A minibinder against the hydrolase TON_1314

The target was the UPF0173 metal-dependent hydrolase TON_1314 of Thermococcus onnurineus: MVKVRFLGHAAFEIVGSKRILIDPFLTGNPAAAAKPEELEADLILITHAHGDHIGDAVEIAKRTGAKIVAMYDIANYLVENNPGITTIGMNYGPTEVDGVKIVQVPAWHSSSDGKYSIGNACGYVIELDGVKIYHAGDTFVFKDMELLNELYGPIDLALLPIGGHFTMGPKEAAKAVELLKPRKVVPMHYNTWPPIAADPEEFKKLVGDKAEVIILKPGEILEL

The starting binder had 64 residues: GFKLYRKLLLALNAYFKGEITEEELREIMDELSKEDFLRDFFEDVADIDDPEEIFEKQLPRFYL

Here is the predicted structure of the unmutated complex.
């Protein structure tokens, strides 16, 4: 059994034989469902360097000993500025860490510290205890998303941004569902701040019967 | 770097929730403006008086 908890914005906790956090932005997140101190992790995955994704990753890793998985340049940046943390730098492609299969995949977004570009944006396809989860990070829709289903599918759960403006909105994310063919989809990265306002019910209508859309409130758990 | 953007975000969030005054927000921003890492941002917003407009410029620069 794998439990997926939405922590707000793009932050997720995935728990099975391992505890995984993805994009653990909690401090300063108006939608946060947990404090960093409350979370345990074996692995922390970061999709890109923007502050609303990298979040509290370093602080949690220092406390828990979790390994941070990130794009190569981001991983190096973090360990150089925070000696003693453990990072695993990837540069698009598959790996396996402590029995968790992880594929770092493309995303169409910038990645920066607000002053300088740092690495590239990515998403992750994770297989934990036989359950396959895609976290898109921040991205637009792209035809090559169908490769994720072909190579690593069937995808049990897709986590897709729908906020628009800086990422896919509902229309683009519904097209991503057609390409990915996931069993279930959870919208994310919406309504955290006014510029990324979106109606998750509009997204659900656009997806129709192509996948089961599950609209989670921060703090809610989906069992897979 | 990322810690300084977080401090600014927290101050702006607190202001919009009514937890601090505009004067208190400006004092926090004045302290943060001394940091070299934030220099370019504070130069870009130097003539902006509206905290909502400053918040909107922070988001696309450091977040989202």
């Amino acid at each position: 059994m794998v439990k997926v908890r939405f922590l707000g914005h793009a932050a997720f906790e995935i728990v099975g034989s391992k505890r995984i956090l993805i994009d653990p932005f909690l401090t300063g997140n108006p939608a946060a469902a947990a404090k960093p101190e409350e979370l345990e992790a074996d692995l922390i995955l970061i999709t890109h360097a923007h502050g609303d994704h990298i979040g509290d990753a370093v602080e949690i890793a220092k406390r828990t000993g979790a390994k941070i998985v990130a794009m190569y340049d981001i991983a190096n940046y973090l360990v150089e500025n925070n000696p003693g943390i453990t990072t695993i730098g990837m540069n698009y492609g598959p790996t396996e860490v402590d029995g968790v299969k992880i594929v770092q995949v493309p995303a169409w977004h910038s990645s920066s510290d607000g002053k300088y570009s740092i690495g590239n944006a990515c998403g992750y396809v994770i297989e934990l205890d036989g359950v396959k989860i895609y976290h898109a990070g921040d991205t637009f829709v792209f035809k090559d998303m169908e490769l994720l289903n072909e190579l690593y599918g069937p995808i049990d759960l897709a986590l897709l941004p729908i906020g628009g403006h800086f990422t896919m909105g509902p229309k683009e994310a519904a097209k991503a569902v057609e390409l990915l063919k996931p069993r279930k989809v959870v919208p994310m990265h919406y309504n955290t701040w006014p510029p990324i306002a979106a109606d998750p019910e509009e997204f659900k209508k656009l997806v129709g019967d192509k996948a089961e859309v599950i609209i989670l409130k921060p703090g809610e758990i989906l069992e897979l | 770097g990322f810690k300084l953007y977080r401090k600014l975000l927290l101050a702006l969030n607190a202001y919009f929730k009514g937890e601090i005054t505009e004067e208190e927000l400006r004092e926090i921003m004045d302290e943060l403006s001394k940091e070299d890492f934030l220099r370019d941002f504070f130069e870009d917003v130097a003539d902006i008086d509206d905290p909502e407009e400053i918040f909107e410029k922070q988001l696309p620069r450091f977040y989202l």

The site consisted mostly of loops, offering exposed backbone, acidic side chains and a hydrophobic patch at target Phe166, Trp193, Pro195 and Ile196. The binder met it chiefly with helix 1, helix 4 and the tail residues Tyr63 and Leu64. All structures and binding effects described here were computed, not measured. Each design was made from, and compared with, the best so far, called the template. Substitutions always refer to the binder.

For Phe2Ile with Tyr5Arg, both in helix 1, the model expected binding to fall. Binder Phe2 had rested against target Ile54, Tyr77 and Asp113, while binder Tyr5 had hydrogen-bonded to the backbone of that aspartate. The new complex could not be modelled reliably, leaving the cause open.

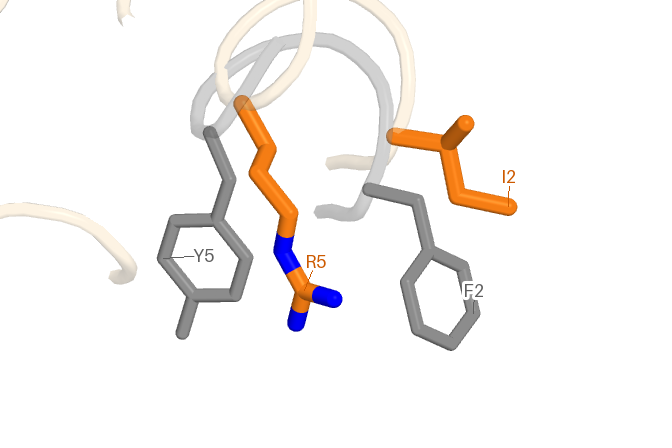
Phe2Ile and Tyr5Arg are shown with the old binder laid onto the new pose, old side chains gray and new ones orange, with no target residue (blue elsewhere) near enough to draw. Only one of the repeated predictions is pictured each time, with dashes for its possible hydrogen bonds; the discussion ignores those that don't recur across predictions.

Asn13Tyr in helix 1 with Leu64Arg in the tail reduced predicted binding. Binder Asn13 had bonded to the backbone of target Gly28, and binder Leu64 had lain against target Phe166, Trp193 and Ile196. A charge may have suited that hydrophobic patch poorly, although neither substitution was tested alone.

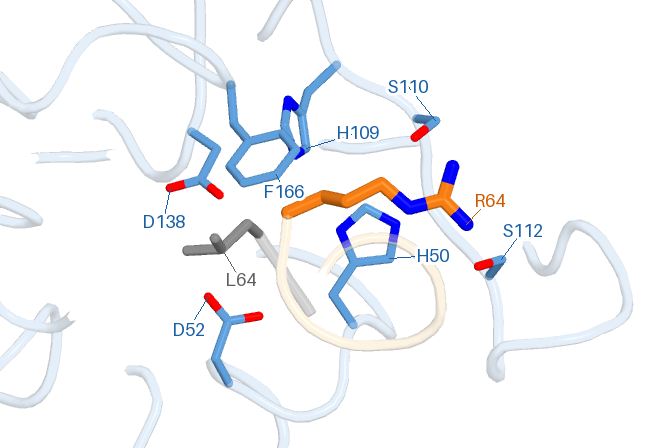
Leu64Arg is shown with target His50, Asp52, His109, Asp138 and Phe166.

According to the model, Arg39Glu in helix 3 with Tyr63Leu in the tail likely diminished binding. Binder Arg39 had made no lasting contact, whereas binder Tyr63 had covered target Gly51 and Asp52, making the tail substitution the likelier cause.

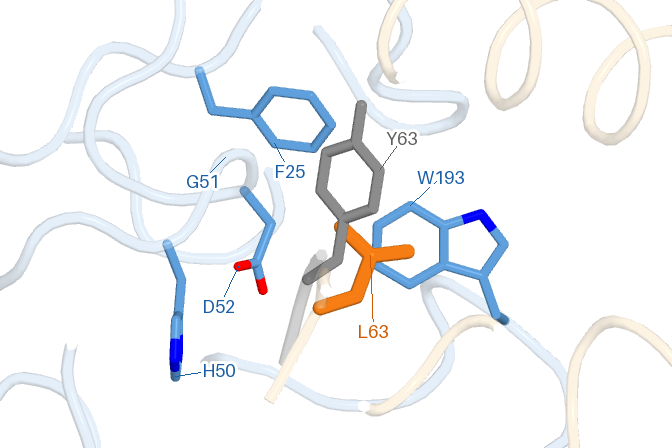
Tyr63Leu is shown with target Phe25, His50, Gly51, Asp52 and Trp193.

Tyr63Leu alone probably left the binder holding less tightly in the model, so it sufficed for a loss. No dependable structure emerged, but a flat ring plausibly fitted the backbone around target Gly51 better than a branched side chain did.

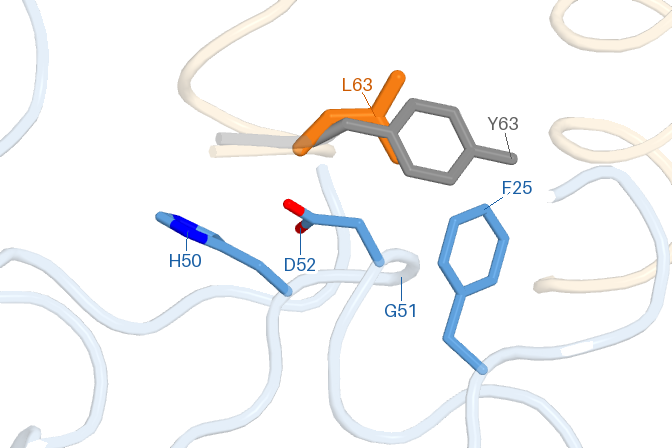
Tyr63Leu is shown with target Phe25, His50, Gly51 and Asp52.

For Phe37Tyr in helix 3 with Leu59Ile in helix 4, binding was expected to hold about level. Binder Phe37 had touched target Asp113, and binder Leu59 had touched target Trp193 and Pro195. Both substitutions were conservative, which may explain the tolerance, though the new geometry was uncertain. The template was unchanged.

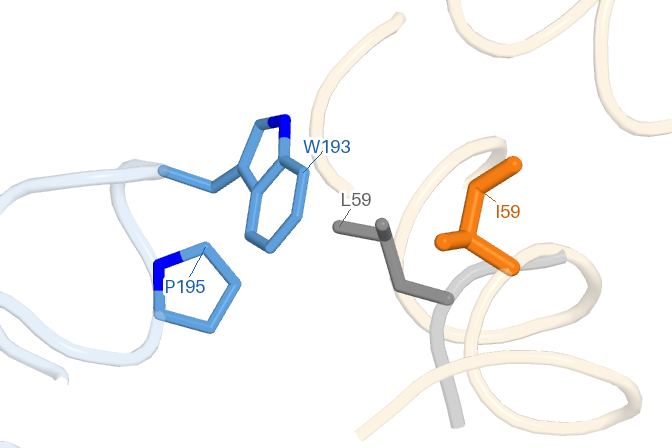
Leu59Ile is shown beside target Trp193 and Pro195.

The computed effect of Phe2Arg with Leu64His was to weaken binding. Both put polar side chains where hydrophobic ones had met the target, around its Ile54 and Trp193 respectively. Either could have cost nonpolar contact, but no trustworthy structure showed which.

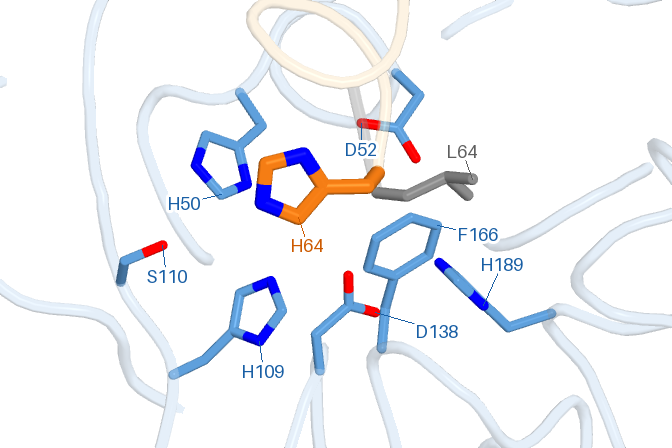
Leu64His is shown with target His50, Asp52, His109, Phe166 and His189.

The model suggested that Asp36Tyr in helix 3 with Pro60Ile in helix 4 likely lessened binding. Binder Asp36 had only grazed target Lys115, and binder Pro60 had sat against target Phe166. The larger replacements may have crowded the interface, although their placement was unresolved.

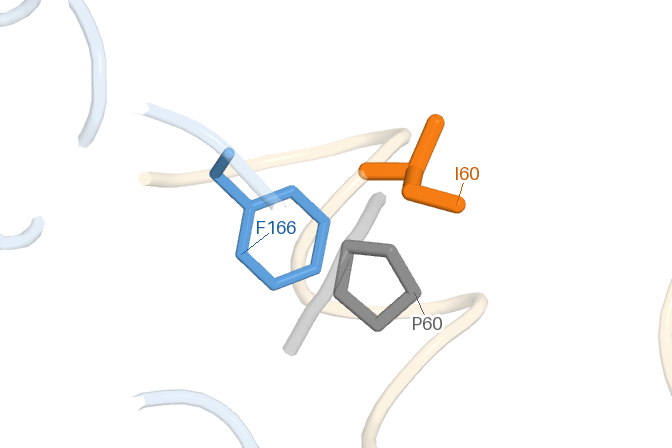
Pro60Ile is shown beside target Phe166.

Leu9Asn, in helix 1, probably tightened modelled binding, and this design became the template. The leucine had contacted target Phe25, Gly28 and Trp193, whereas the asparagine merely brushed the glycine. Binder Tyr63 now reached target Phe25, while binder Asn13 lost its hydrogen bond and binder Leu59 left target Pro195. Removing the leucine may have made room for the tail, though the contacts did not fully explain the gain.

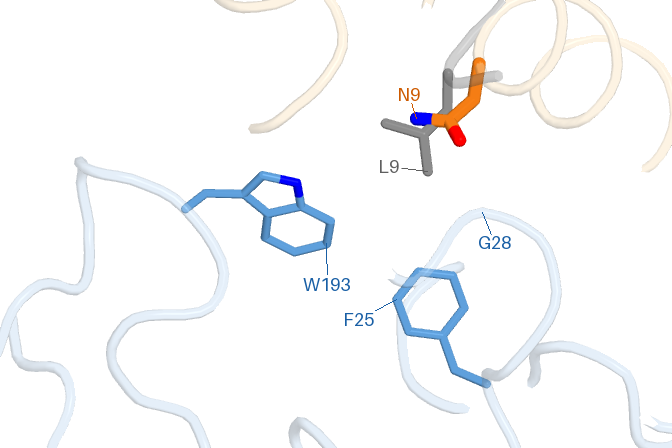
Leu9Asn is shown with target Phe25, Gly28 and Trp193.

For Tyr5Arg with Asn13Met, the model expected binding to fall steeply. In the template, binder Tyr5 lay against target Gly51 and binder Asn13 only skimmed target Gly28. With no reliable new structure, these modest contacts did not account for so large a loss.

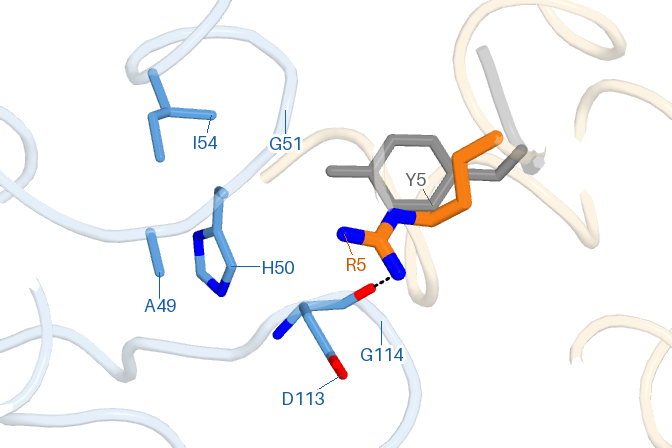
Tyr5Arg is shown with target Ala49, His50, Gly51, Ile54, Asp113 and Gly114.

Phe2Trp with Phe55Ile, the latter in helix 4, greatly reduced predicted binding. The two phenylalanines had met target Tyr77 and Trp193 respectively. Tryptophan may have been too bulky, or isoleucine a poor replacement for an aromatic contact, but the effects could not be separated.

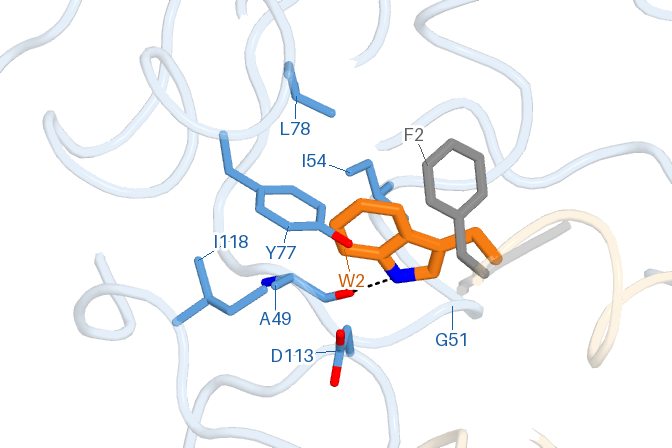
Phe2Trp is shown with target Ile54, Tyr77, Leu78, Asp113 and Ile118.

By the model's account, Phe2Ile with Pro60Ala likely enhanced binding, and both entered the template. Binder Ile2 leaned on target Ile54 instead of target Tyr77, while binder Ala60 touched target Phe166 more lightly than proline had. The backbones of binder Tyr63 and Leu64 gained hydrogen bonds to target His50. The smaller side chains perhaps let the tail settle, though neither could be credited alone.

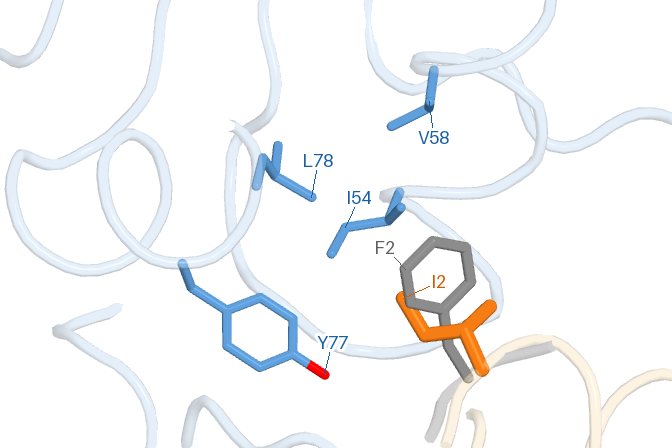
Phe2Ile is shown with target Ile54, Val58, Tyr77 and Leu78.

Tyr5Arg with Glu56Leu, the latter in helix 4, probably left the binder holding more tightly in the model, and both were kept. Where tyrosine had rested on target Gly51, arginine hydrogen-bonded to the backbones of target Ala49, Ser112 and Asp113, as suits a side chain rich in donors. Binder Leu56 reached target Pro195, whereas the glutamate had had no steady partner. Binder Ile2 also met target Tyr77 and the backbone of binder Asp36 bonded to target Lys115, although binder Leu64 lost its bond to target His50. Since Tyr5Arg had appeared in earlier losses, any benefit from it seemingly depended on the accompanying residues.

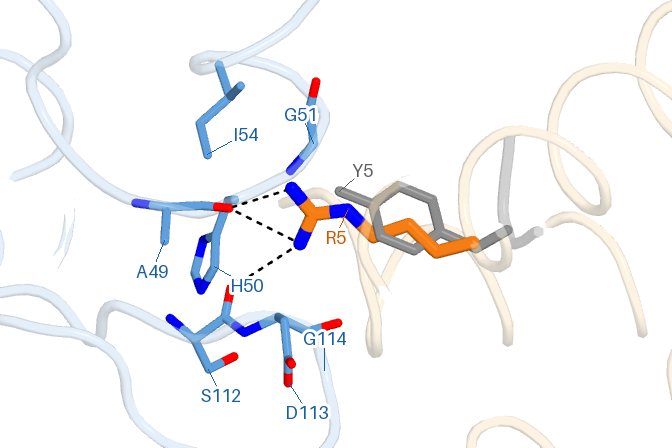
Tyr5Arg is shown with target Ala49, Gly51, Ser112, Asp113 and Gly114.

For Arg61Asn with Phe62Leu, at the end of helix 4, binding was expected to drop sharply. Binder Arg61 had bonded to the backbone of target Gly114. Binder Phe62 had covered that glycine while pairing backbone to backbone with target Gly51. Shorter side chains may have failed to hold this segment against the loops.

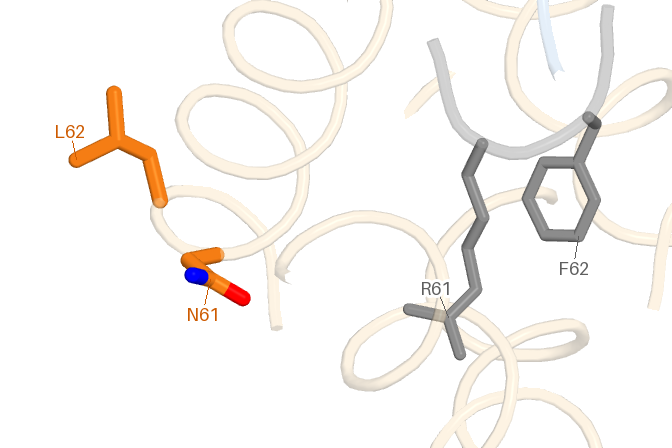
Arg61Asn and Phe62Leu are shown with the old binder laid onto the new pose and no target residue nearby.

The predicted effect of Leu12Phe, in helix 1, was a large reduction in binding. The leucine had made no persistent target contact, and the variant could not be placed with confidence, so the contacts offered no explanation.

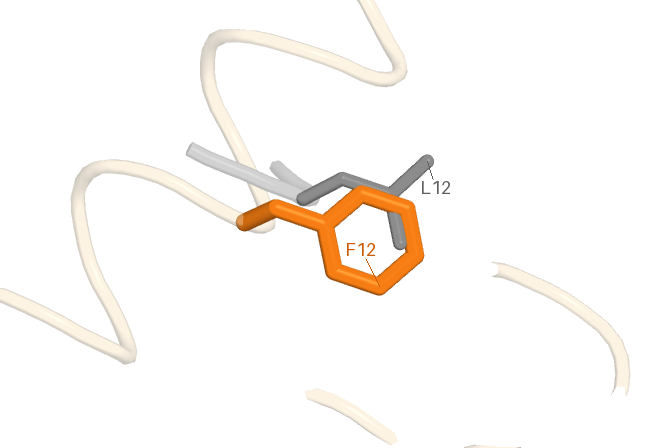
Leu12Phe is shown with the old binder laid onto the new pose and no target residue nearby.

The model indicated that Asn13Met with Asp36Glu likely had little effect on binding, and the template stood. Binder Met13 lay against target Gly28 and Pro30, a fuller contact than asparagine had made, but binder Glu36 lost the backbone bond to target Lys115. Binder Leu64 gained a bond to target Asp52, while binder Arg5 lost its bond to target Ser112. Gains and losses may have cancelled.

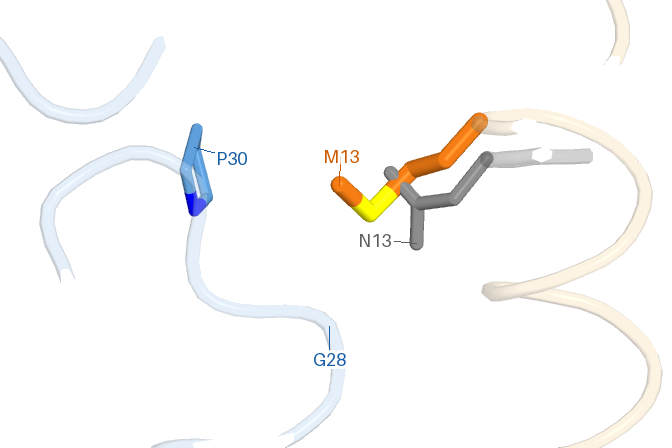
Asn13Met is shown beside target Gly28 and Pro30.

Leu12Phe with Gln58Leu, the latter in helix 4, probably made modelled binding slightly tighter, and both joined the template. Neither position steadily touched the target before or after. Binder Asn9 and Asn13 gained hydrogen bonds to the backbone of target Gly28, while the bonds to target Ser112 and Lys115 lapsed. Because Leu12Phe alone had fared so badly, binder Leu58 may have helped accommodate the ring within the binder's own fold.

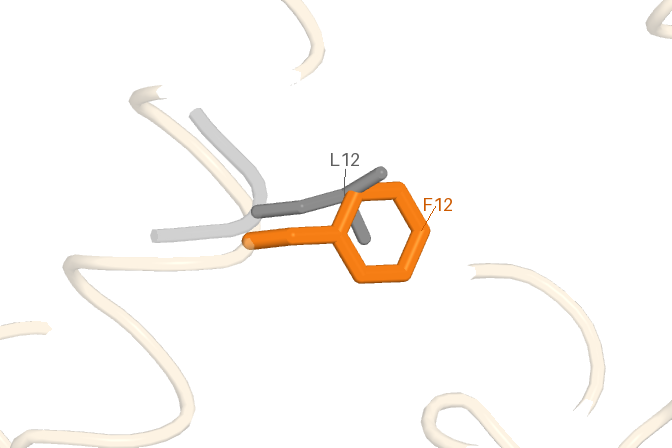
Leu12Phe is shown with no target residue close enough to draw.

For Leu10Gln in helix 1 with Phe62His, the model expected binding to fall greatly. Binder Leu10 had contacted target Thr27, and binder Phe62 had engaged target Gly51 and Gly114. Neither replacement kept a steady contact, and the binder sat differently on the target, suggesting that at least one of these hydrophobic residues had helped orient it.

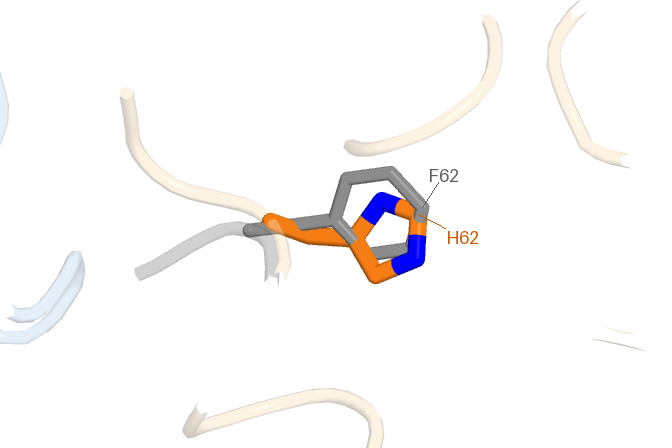
Phe62His is shown with the old binder laid onto the new pose and no target residue nearby.

The best design carried Phe2Ile, Tyr5Arg, Leu9Asn, Leu12Phe, Glu56Leu, Gln58Leu and Pro60Ala. Its interface was modelled with confidence, and it was predicted to bind far better than the starting binder. Its sequence was: GIKLRRKLNLAFNAYFKGEITEEELREIMDELSKEDFLRDFFEDVADIDDPEEIFLKLLARFYL

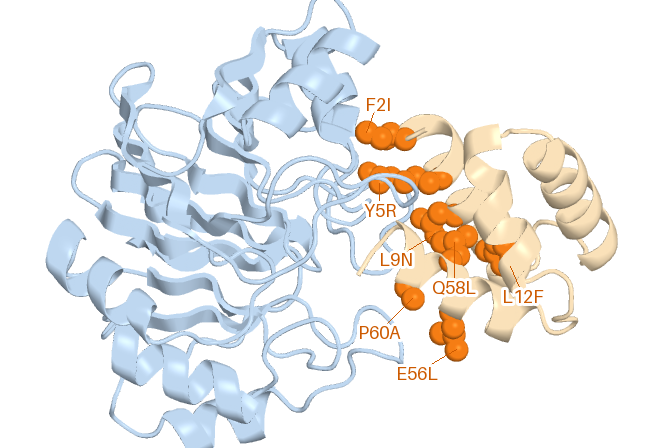
The final complex is shown with the target pale blue, the binder pale orange and the substituted side chains as orange spheres.

On helix 1 of the binder, the predictions favored hydrogen-bond donors facing exposed backbone: Arg5 for target Ala49 and Asp113, and Asn9 and Asn13 for target Gly28. Binder Arg6, never varied, bonded to target Gly55 and formed a salt bridge with target Glu59. Among these sat aliphatic side chains, binder Ile2 against target Ile54 and Tyr77, and binder Leu10 against target Thr27. Only Leu9Asn was shown to help on its own.

At the binder's other end, they favored nonpolar Phe55, Leu56, Leu59, Leu64 and a small Ala60 over the target's hydrophobic patch, with the long Arg61 and aromatic Phe62 and Tyr63 lying along the target's glycine-bearing loops. They argued directly against leucine at binder position 63, and against binder Phe12 without Leu58. On the weaker evidence of paired substitutions, they favored avoiding tryptophan or arginine at binder position 2, isoleucine at 55 or 60, a shorter side chain at 61, loss of the phenyl ring at 62, and polar or charged residues at 10 and 64.